# Shaping a nanobody interface against KhpA

The target, the bacterial RNA-binding protein KhpA: MHIMVDYKEALANIARAIVDKPEEVRVTEKENTSAAITLELSVAPDDMGKVIGKHGRIAQAIRQIMRTASAGGKRIIVDIR

The starting nanobody: QVQLQESGGGLVQPGGSLRLSCAASGFTLSYTEMSWVRQAPGEGREWVSSIIWGDGDTEYADSVKGRFTIARDNVKNTLYLLMDSLKSDDTAVYYCARESALTQRPDSWGQGTQVTVSS

The two are predicted to dock like this:
């Protein structure tokens, strides 16, 4: 089964599943170069710890998911703010 | 205090090989993303390769894919870049970097090690 991936929507949905204030989740495409796409993920300040996780473990898991979703495509950079 | 120390650079002929090392200390490496970035004379810094330390997932820039291998040693807390089939345009200062969990951009750098591929 192959699914066409909207990277912005995918990242936003992952973040909304994790945070306390899903309505404050925003994803913006900041850069799209030949080498990489940079997505900026913004969450409520109180939710930063949830998307980063202890020792950055949640952020790393999110980035791994995005890399798998973009297999064969550009590098996806997730900038969390 | 984060410390990153690169070594292993040198002068090599085209087609040659080098292994770069980066000794890392002052932070927990588990789940850290580490990378190699290079800077050729008169140019900006170019991302080369990254590894997620905990699970070993790797990424490579197209310019080095198939020629370079990023690796880590959990016992020695050392990042490696194995460079094969070197070309003159691989000449650069090579830096190891820790990527920020927040921005996924380097937040710490080593002093760099020079790689020169003479033709």
């Amino acid at each position: 089964m192959h699914i066409m991936v909207d990277y912005k929507e995918a990242l936003a949905n992952i973040a909304r599943a994790i945070v306390d204030k899903p309505e404050e989740v925003r994803v913006t495409e900041k850069e799209n170069t030949s080498a990489a796409i940079t997505l900026e993920l913004s969450v409520a300040p109180d939710d930063m710890g949830k998307v980063i996780g202890k020792h950055g473990r949640i952020a790393q898991a999110i980035r791994q998911i995005m890399r798998t979703a973009s297999a064969g495509g550009k590098r996806i950079i997730v900038d969390i703010r | 205090q984060v410390q990153l120390q690169e070594s292993g650079g040198g002068l090599v002929q085209p087609g040659g090989s080098l292994r770069l090392s980066c000794a890392a200390s002052g932070f927990t490496l588990s789940y850290t993303e580490m990378s190699w970035v290079r800077q050729a004379p008169g140019e900006g810094r170019e991302w080369v390769s990254s590894i997620i330390w905990g699970d070993g997932d790797t990424e490579y820039a197209d310019s080095v894919k198939g020629r370079f291998t990023i690796a880590r040693d959990n016992v020695k807390n050392t990042l490696y870049l194995l460079m094969d089939s070197l070309k003159s345009d691989d000449t650069a200062v090579y830096y190891c970097a820790r990527e920020s969990a927040l921005t996924q951009r380097p937040d710490s750098w080593g002093q760099g090690t020079q790689v020169t591929v003479s033709s």

The site on KhpA combines a helical surface, including I52, Q60, R63, Q64 and R67, with a strand running from R75 to I80. Of the nanobody's three binding loops, CDR3 meets both the strand and the helical surface, CDR2 lies near target Q64 and R67, and CDR1 reaches target R57. Residues are numbered sequentially along each chain, not by an antibody scheme.

All structures and binding changes here are computed, not measured. Each design makes one replacement in the current lead, the best variant so far, which is initially the starting nanobody.

## CDR1 and the middle of CDR3

Y31L, in CDR1, is predicted to be deleterious. The tyrosine rests against target R57, whereas the leucine variant cannot be placed reliably on the target. An aromatic ring may suit this spot better than a branched aliphatic group.

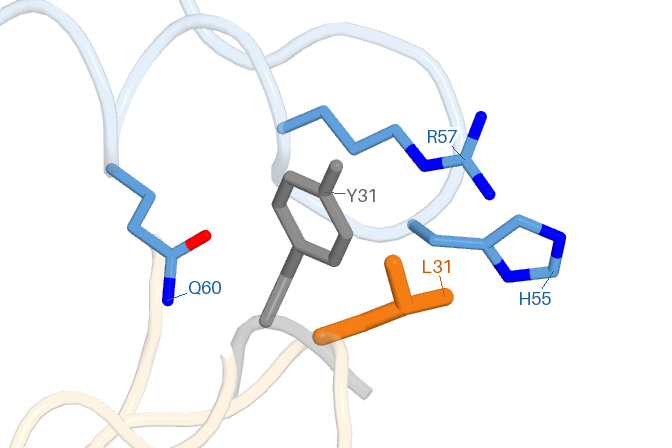
Y31L near target H55, R57 and Q60, with the old side chain in gray, the new one in orange and target residues in blue. These views use one predicted model apiece and draw its polar contacts as dashes; only those that persist from model to model count as bonds in the text.

In CDR3, L102D is expected to reduce affinity. The leucine nestles against target I52 and I80, while its backbone hydrogen-bonds to target R63 and the backbone of I80. Aspartate yields no dependable model of the complex, plausibly because burying a charge among hydrophobic side chains is costly.

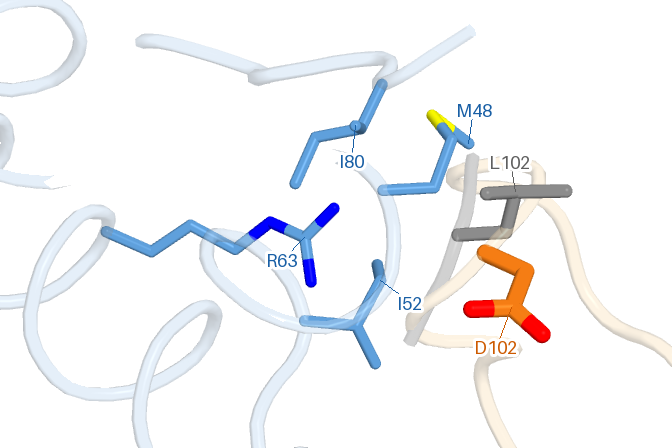
L102D, laid onto the earlier design's pose, with target M48, I52, R63 and I80.

The CDR3 replacement Q104Y is predicted to destabilize the complex. Glutamine lies against target R63 and I77 and hydrogen-bonds to R63 and the backbone of V78. The variant's placement is uncertain, but a rigid phenol is unlikely to reproduce the bonds of a slender amide.

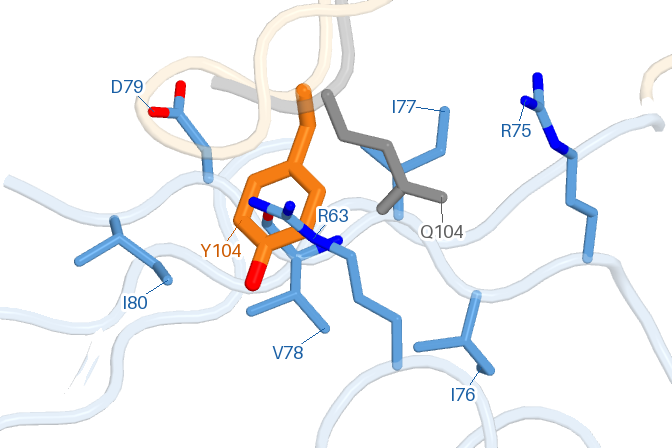
Q104Y, overlaid on the earlier design's pose, with target R63, I77 and V78.

E33D shortens an acidic side chain in CDR1 and is expected to hurt. The glutamate only grazes target Q60 and R75, and the variant has no trustworthy bound model, so the contacts do not explain this result.

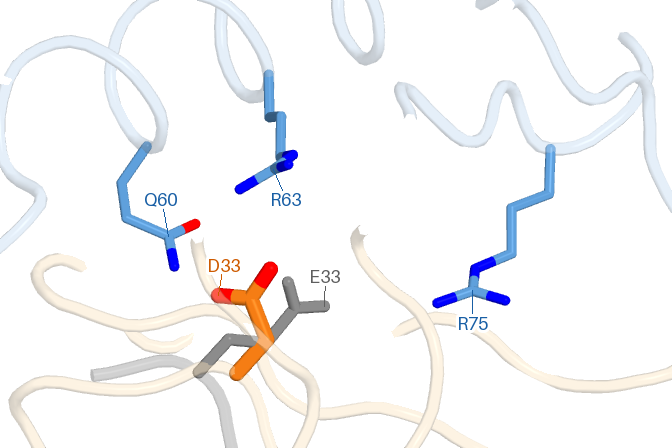
E33D with target Q60, R63 and R75.

T103N, in CDR3, is predicted to be deleterious. Threonine sits against D79 on the target strand, and with asparagine the binding geometry becomes unclear. Threonine's branched side chain favors an extended backbone, which may help its neighbor at 102 pair with that strand.

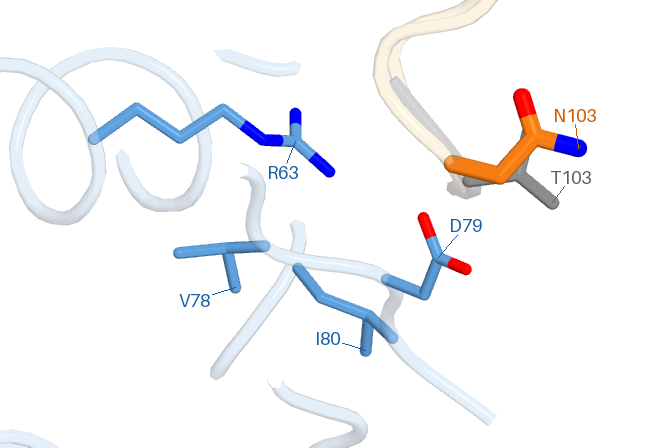
T103N beside target V78, D79 and I80.

With Q104F, affinity is expected to fall. Phenylalanine has no polar group to replace glutamine's hydrogen bonds to target R63 and V78, and no convincing complex emerges. The starting nanobody remains the current lead.

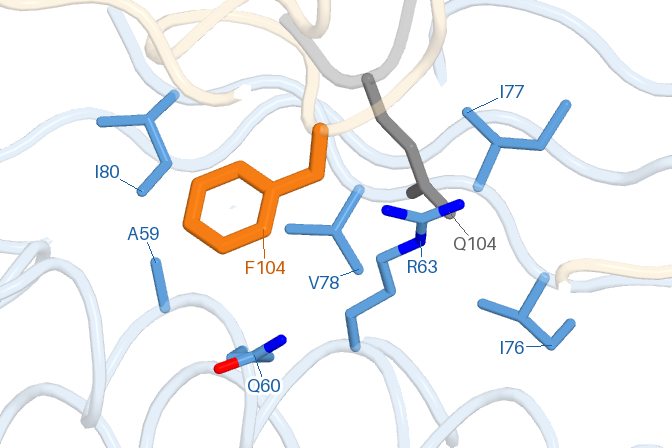
Q104F among target R63, I77 and V78.

## CDR3 along the target strand

L102Y is predicted to be beneficial, and this design becomes the current lead. Tyrosine keeps the backbone hydrogen bonds to target R63 and I80, while its side chain lies against M48 and I52 instead of I52 and I80. The longer ring probably covers this hydrophobic patch more fully. Together with the aspartate result, this suggests that the position rewards a broad, uncharged surface.

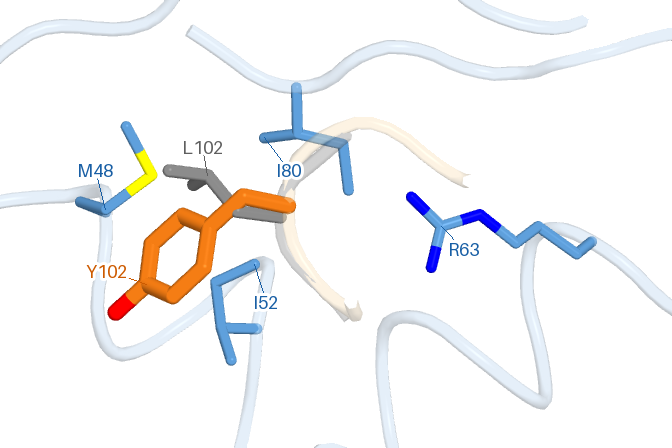
L102Y with target M48, I52, R63 and I80.

Made alongside Y102, T103N is expected to reduce affinity sharply. Threonine still touches target D79 in the current lead, and the asparagine variant again lacks a reliable placement. The new neighbor apparently does nothing to relax the preference for threonine.

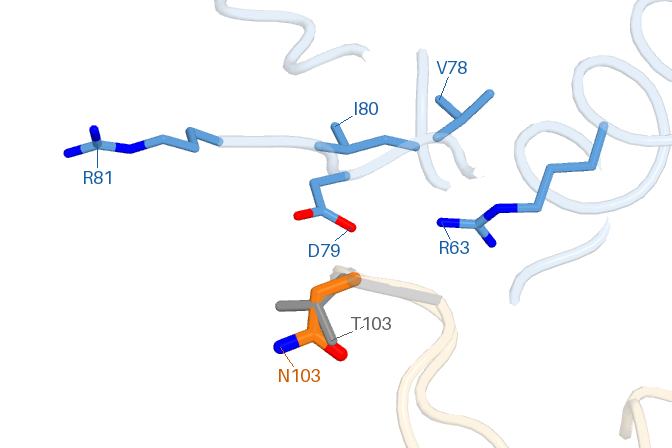
T103N near target V78, D79, I80 and R81.

R105E reverses a charge in CDR3 and is predicted to destabilize the complex greatly. The arginine, paired with target D79 at the start, forms a salt bridge with target E31 and a hydrogen bond to T38 in the current lead. The variant's geometry is unresolved, but glutamate would likely turn attraction into repulsion.

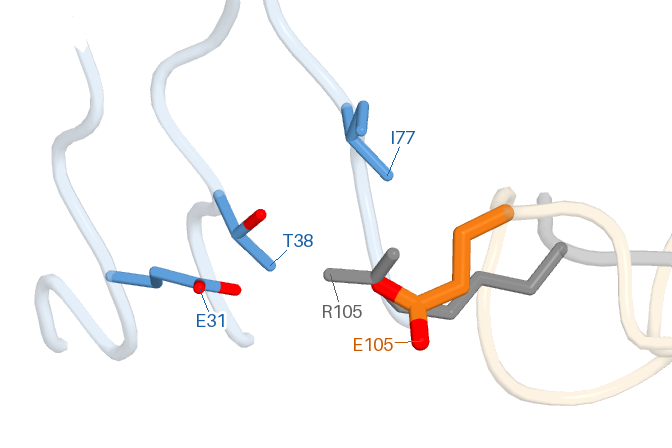
R105E with target E31, T38 and I77.

A101V, also in CDR3, is expected to enhance affinity and is carried forward. Both residues hydrogen-bond to target R63 through the backbone, and elsewhere binder E59 loses its salt bridge with target R75. These contacts do not account for the gain. Valine might fill space or steady the loop.

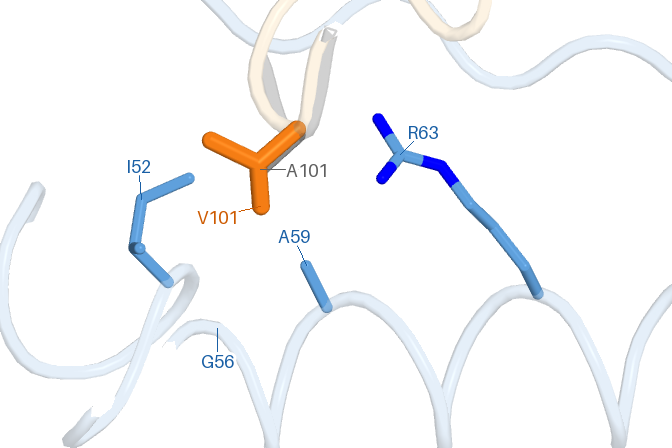
A101V amid target I52, G56, A59 and R63.

## CDR1 and CDR2 at the helical surface

In the lead carrying V101 and Y102, E33D is predicted to be strongly deleterious. Where glutamate only brushes target Q60 and R75, aspartate forms a salt bridge with R67, and the surrounding contacts shift. Binder D57 loses its own bridge to R67, binder I52 moves from target Q60 to R67, and binder W53 meets target R57 and Q60. Binder Y31 also stops resting against target H55. The new salt bridge seems to cost more in rearrangement than it returns, so judge such a bond together with its surroundings.

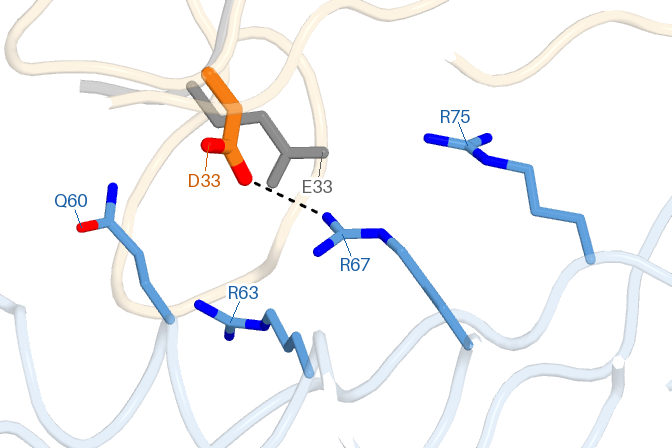
E33D with target Q60, R63, R67 and R75.

The replacement I52T, in the binder's CDR2, is expected to hurt considerably. Isoleucine leans on target Q60, while threonine makes only glancing contact with R67. Binder W53 now meets Q60 and binder E59 regains its bridge to target R75, but Y31 loses its packing against target H55. A hydroxyl may be a poor substitute for nonpolar surface here.

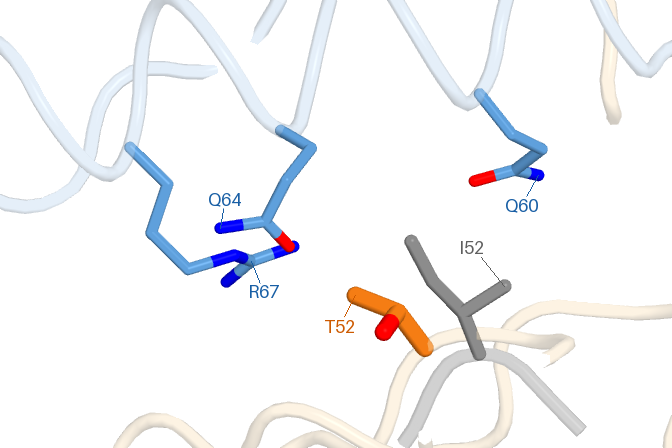
Binder I52T near target Q60, Q64 and R67.

At the same binder position, I52V is predicted to stabilize the complex and joins the current lead. Valine preserves the contact with target Q60, so its advantage over isoleucine is not evident from the contacts. The comparison with threonine teaches more: the two have nearly the same shape, which points to polarity as threonine's problem.

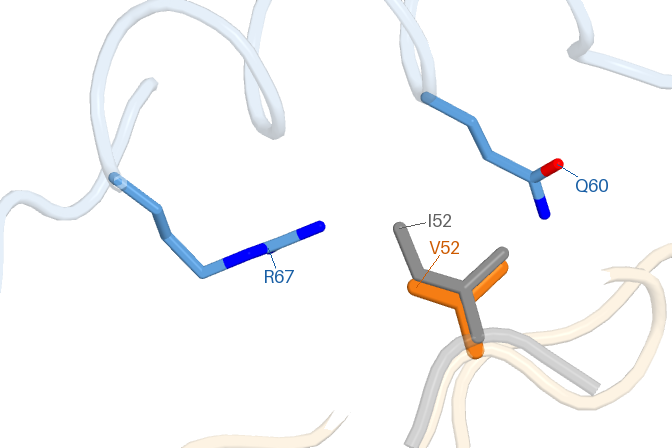
Binder I52V with target Q60 and R67.

## Between helix and strand

Q104S is expected to cause a large drop in affinity. Serine is polar but probably too short to span target R63 and the V78 backbone as glutamine does, and the variant cannot be positioned with confidence.

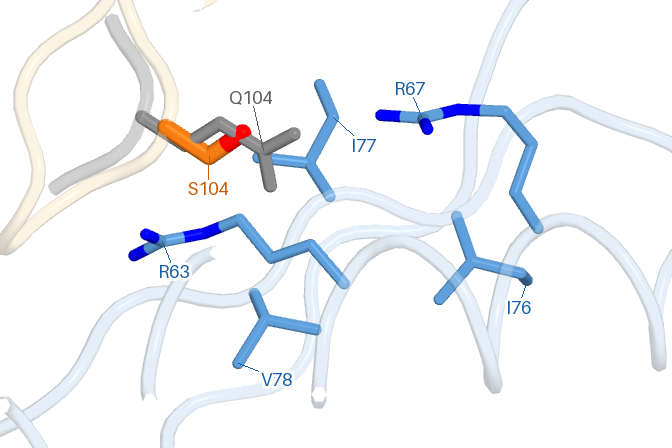
Q104S beside target R63, I77 and V78.

Removing the side chain with Q104G is predicted to be highly deleterious. Glycine loses glutamine's hydrogen bonds and only skims target R63, R75, I77 and V78. Elsewhere, binder Y31, E33 and R105 gain contacts with target R57, R67 and I77, respectively, while binder V52 leaves Q60 and D57 loses its bridge to R67. Since both larger and smaller residues fare worse, glutamine's combination of reach and hydrogen bonding appears to matter.

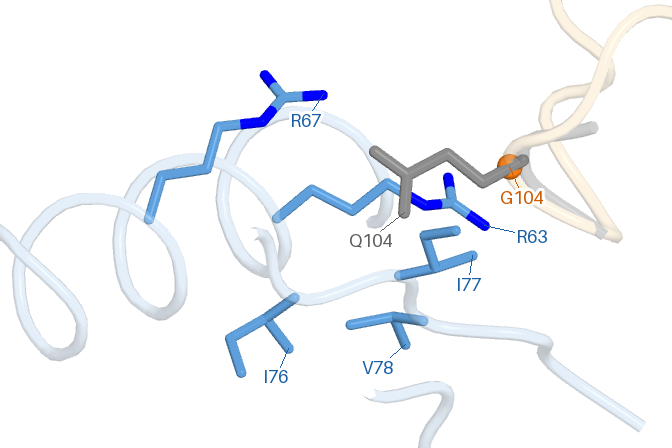
Q104G with target R63, I77 and V78.

## Around the central contacts

D55S, in CDR2, is expected to help, and the current lead takes it on. The aspartate, hydrogen-bonded to target Q64 at the start, hardly reaches it by this stage, and serine makes no persistent target contact. Meanwhile, target R67 switches its salt bridge from binder D57 to E33. The benefit may therefore be indirect, with the removal of one charge letting nearby acids pair more favorably.

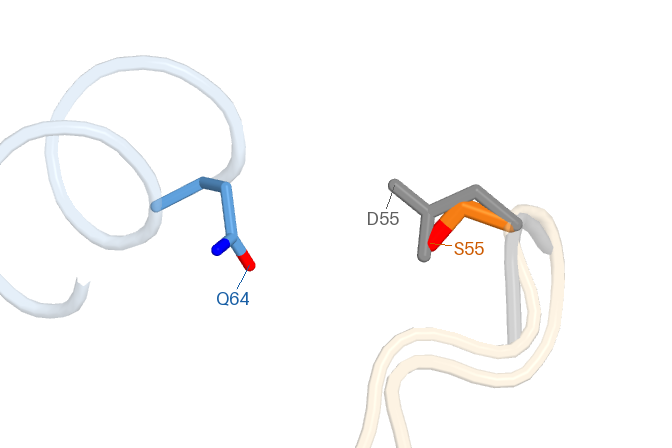
D55S near target Q64.

In this background, Y31L is predicted to destabilize the complex markedly. The tyrosine now both lies against and hydrogen-bonds to target H55, and its backbone bonds to Q60. Leucine still touches H55 but makes neither bond. Binder V52 also loses contact with Q60, although E59 recovers its bridge to target R75.

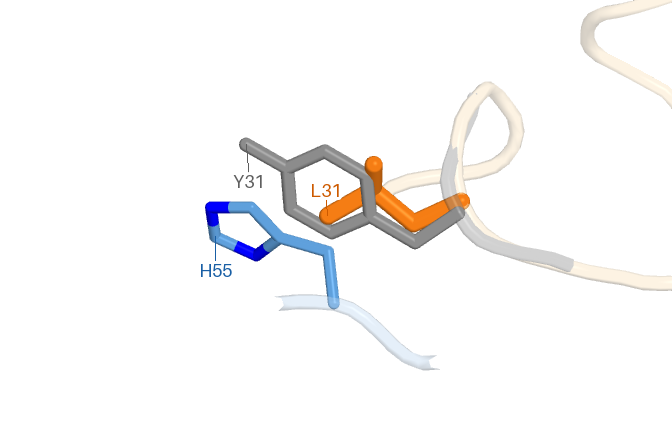
Y31L beside target H55.

Y31I is expected to reduce affinity. Isoleucine likewise keeps contact with target H55 and gives up both hydrogen bonds, suggesting that hydrophobic contact alone cannot stand in for tyrosine. Binder V52 stays against Q60 this time, which may be why the penalty is smaller than with leucine.

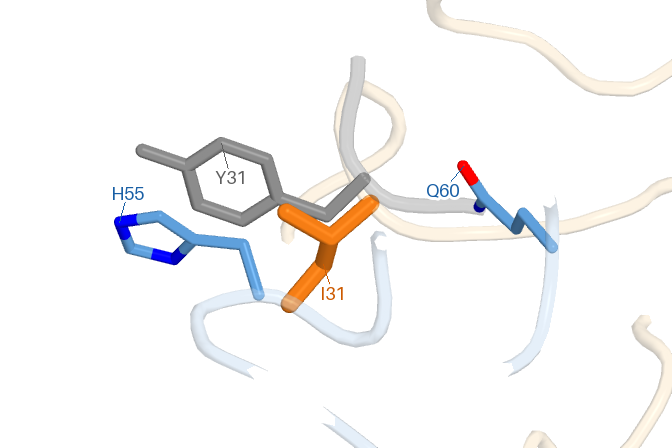
Y31I with target H55 and Q60.

R105I, in CDR3, is predicted to be severely deleterious. Isoleucine can supply neither the salt bridge to target E31 nor the hydrogen bond to T38, and its bound arrangement is uncertain. Taken with R105E, this suggests that the long, positive side chain contributes in its own right.

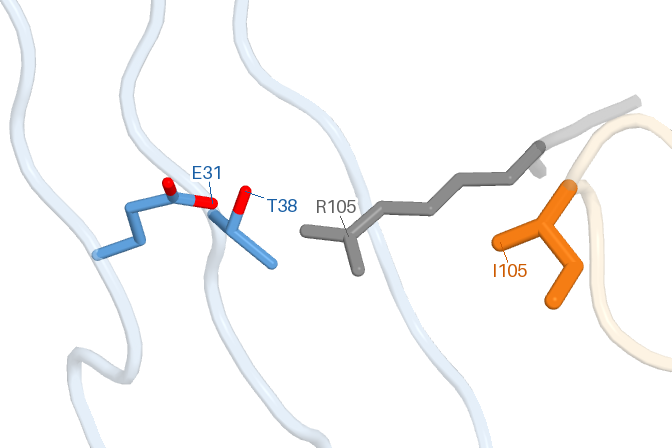
R105I, laid onto the earlier design's pose, with target E31 and T38.

## The interface as a whole

The best design combines I52V, D55S, A101V and L102Y, and is predicted to bind far better than the starting nanobody, with a confidently modelled interface.

Its sequence: QVQLQESGGGLVQPGGSLRLSCAASGFTLSYTEMSWVRQAPGEGREWVSSIVWGSGDTEYADSVKGRFTIARDNVKNTLYLLMDSLKSDDTAVYYCARESVYTQRPDSWGQGTQVTVSS

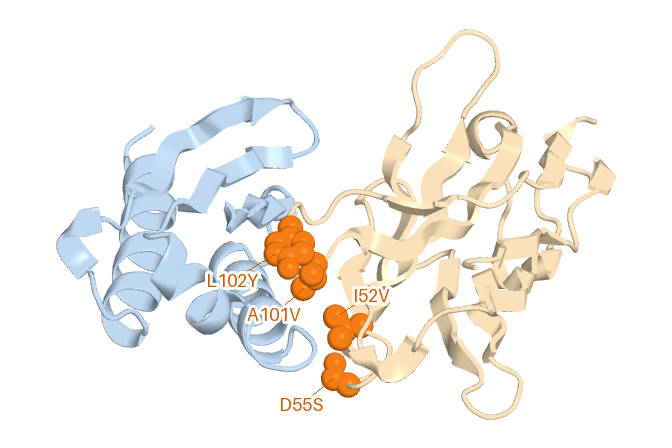
The final complex, with KhpA in pale blue, the nanobody in pale orange and the side chains that differ from the start as orange spheres.

The predictions favor a binder whose CDR3 pairs with the target backbone at I80 and hydrogen-bonds to R63. Within that loop, they prefer valine at 101, tyrosine at 102 to cover target M48 and I52, and threonine at 103 against D79. Glutamine at 104 links target R63 to V78, and arginine at 105 reaches target E31 and T38.

Around this core, they favor tyrosine at 31 for target H55, a compact nonpolar valine at 52 against Q60, and neutral serine over aspartate at 55. Binder glutamates 33 and 59 pair with target R67, while binder D57 rests against Q64 and framework W47 against R75. The roles of 47, 57 and 59 are inferred from modelled contacts alone.

The predictions argue against an acid at 102 or 105, asparagine at 103, and aromatic or very small residues at 104. They also disfavor aliphatic replacements at 31 or 105, a shorter acid at 33, and polar threonine at 52.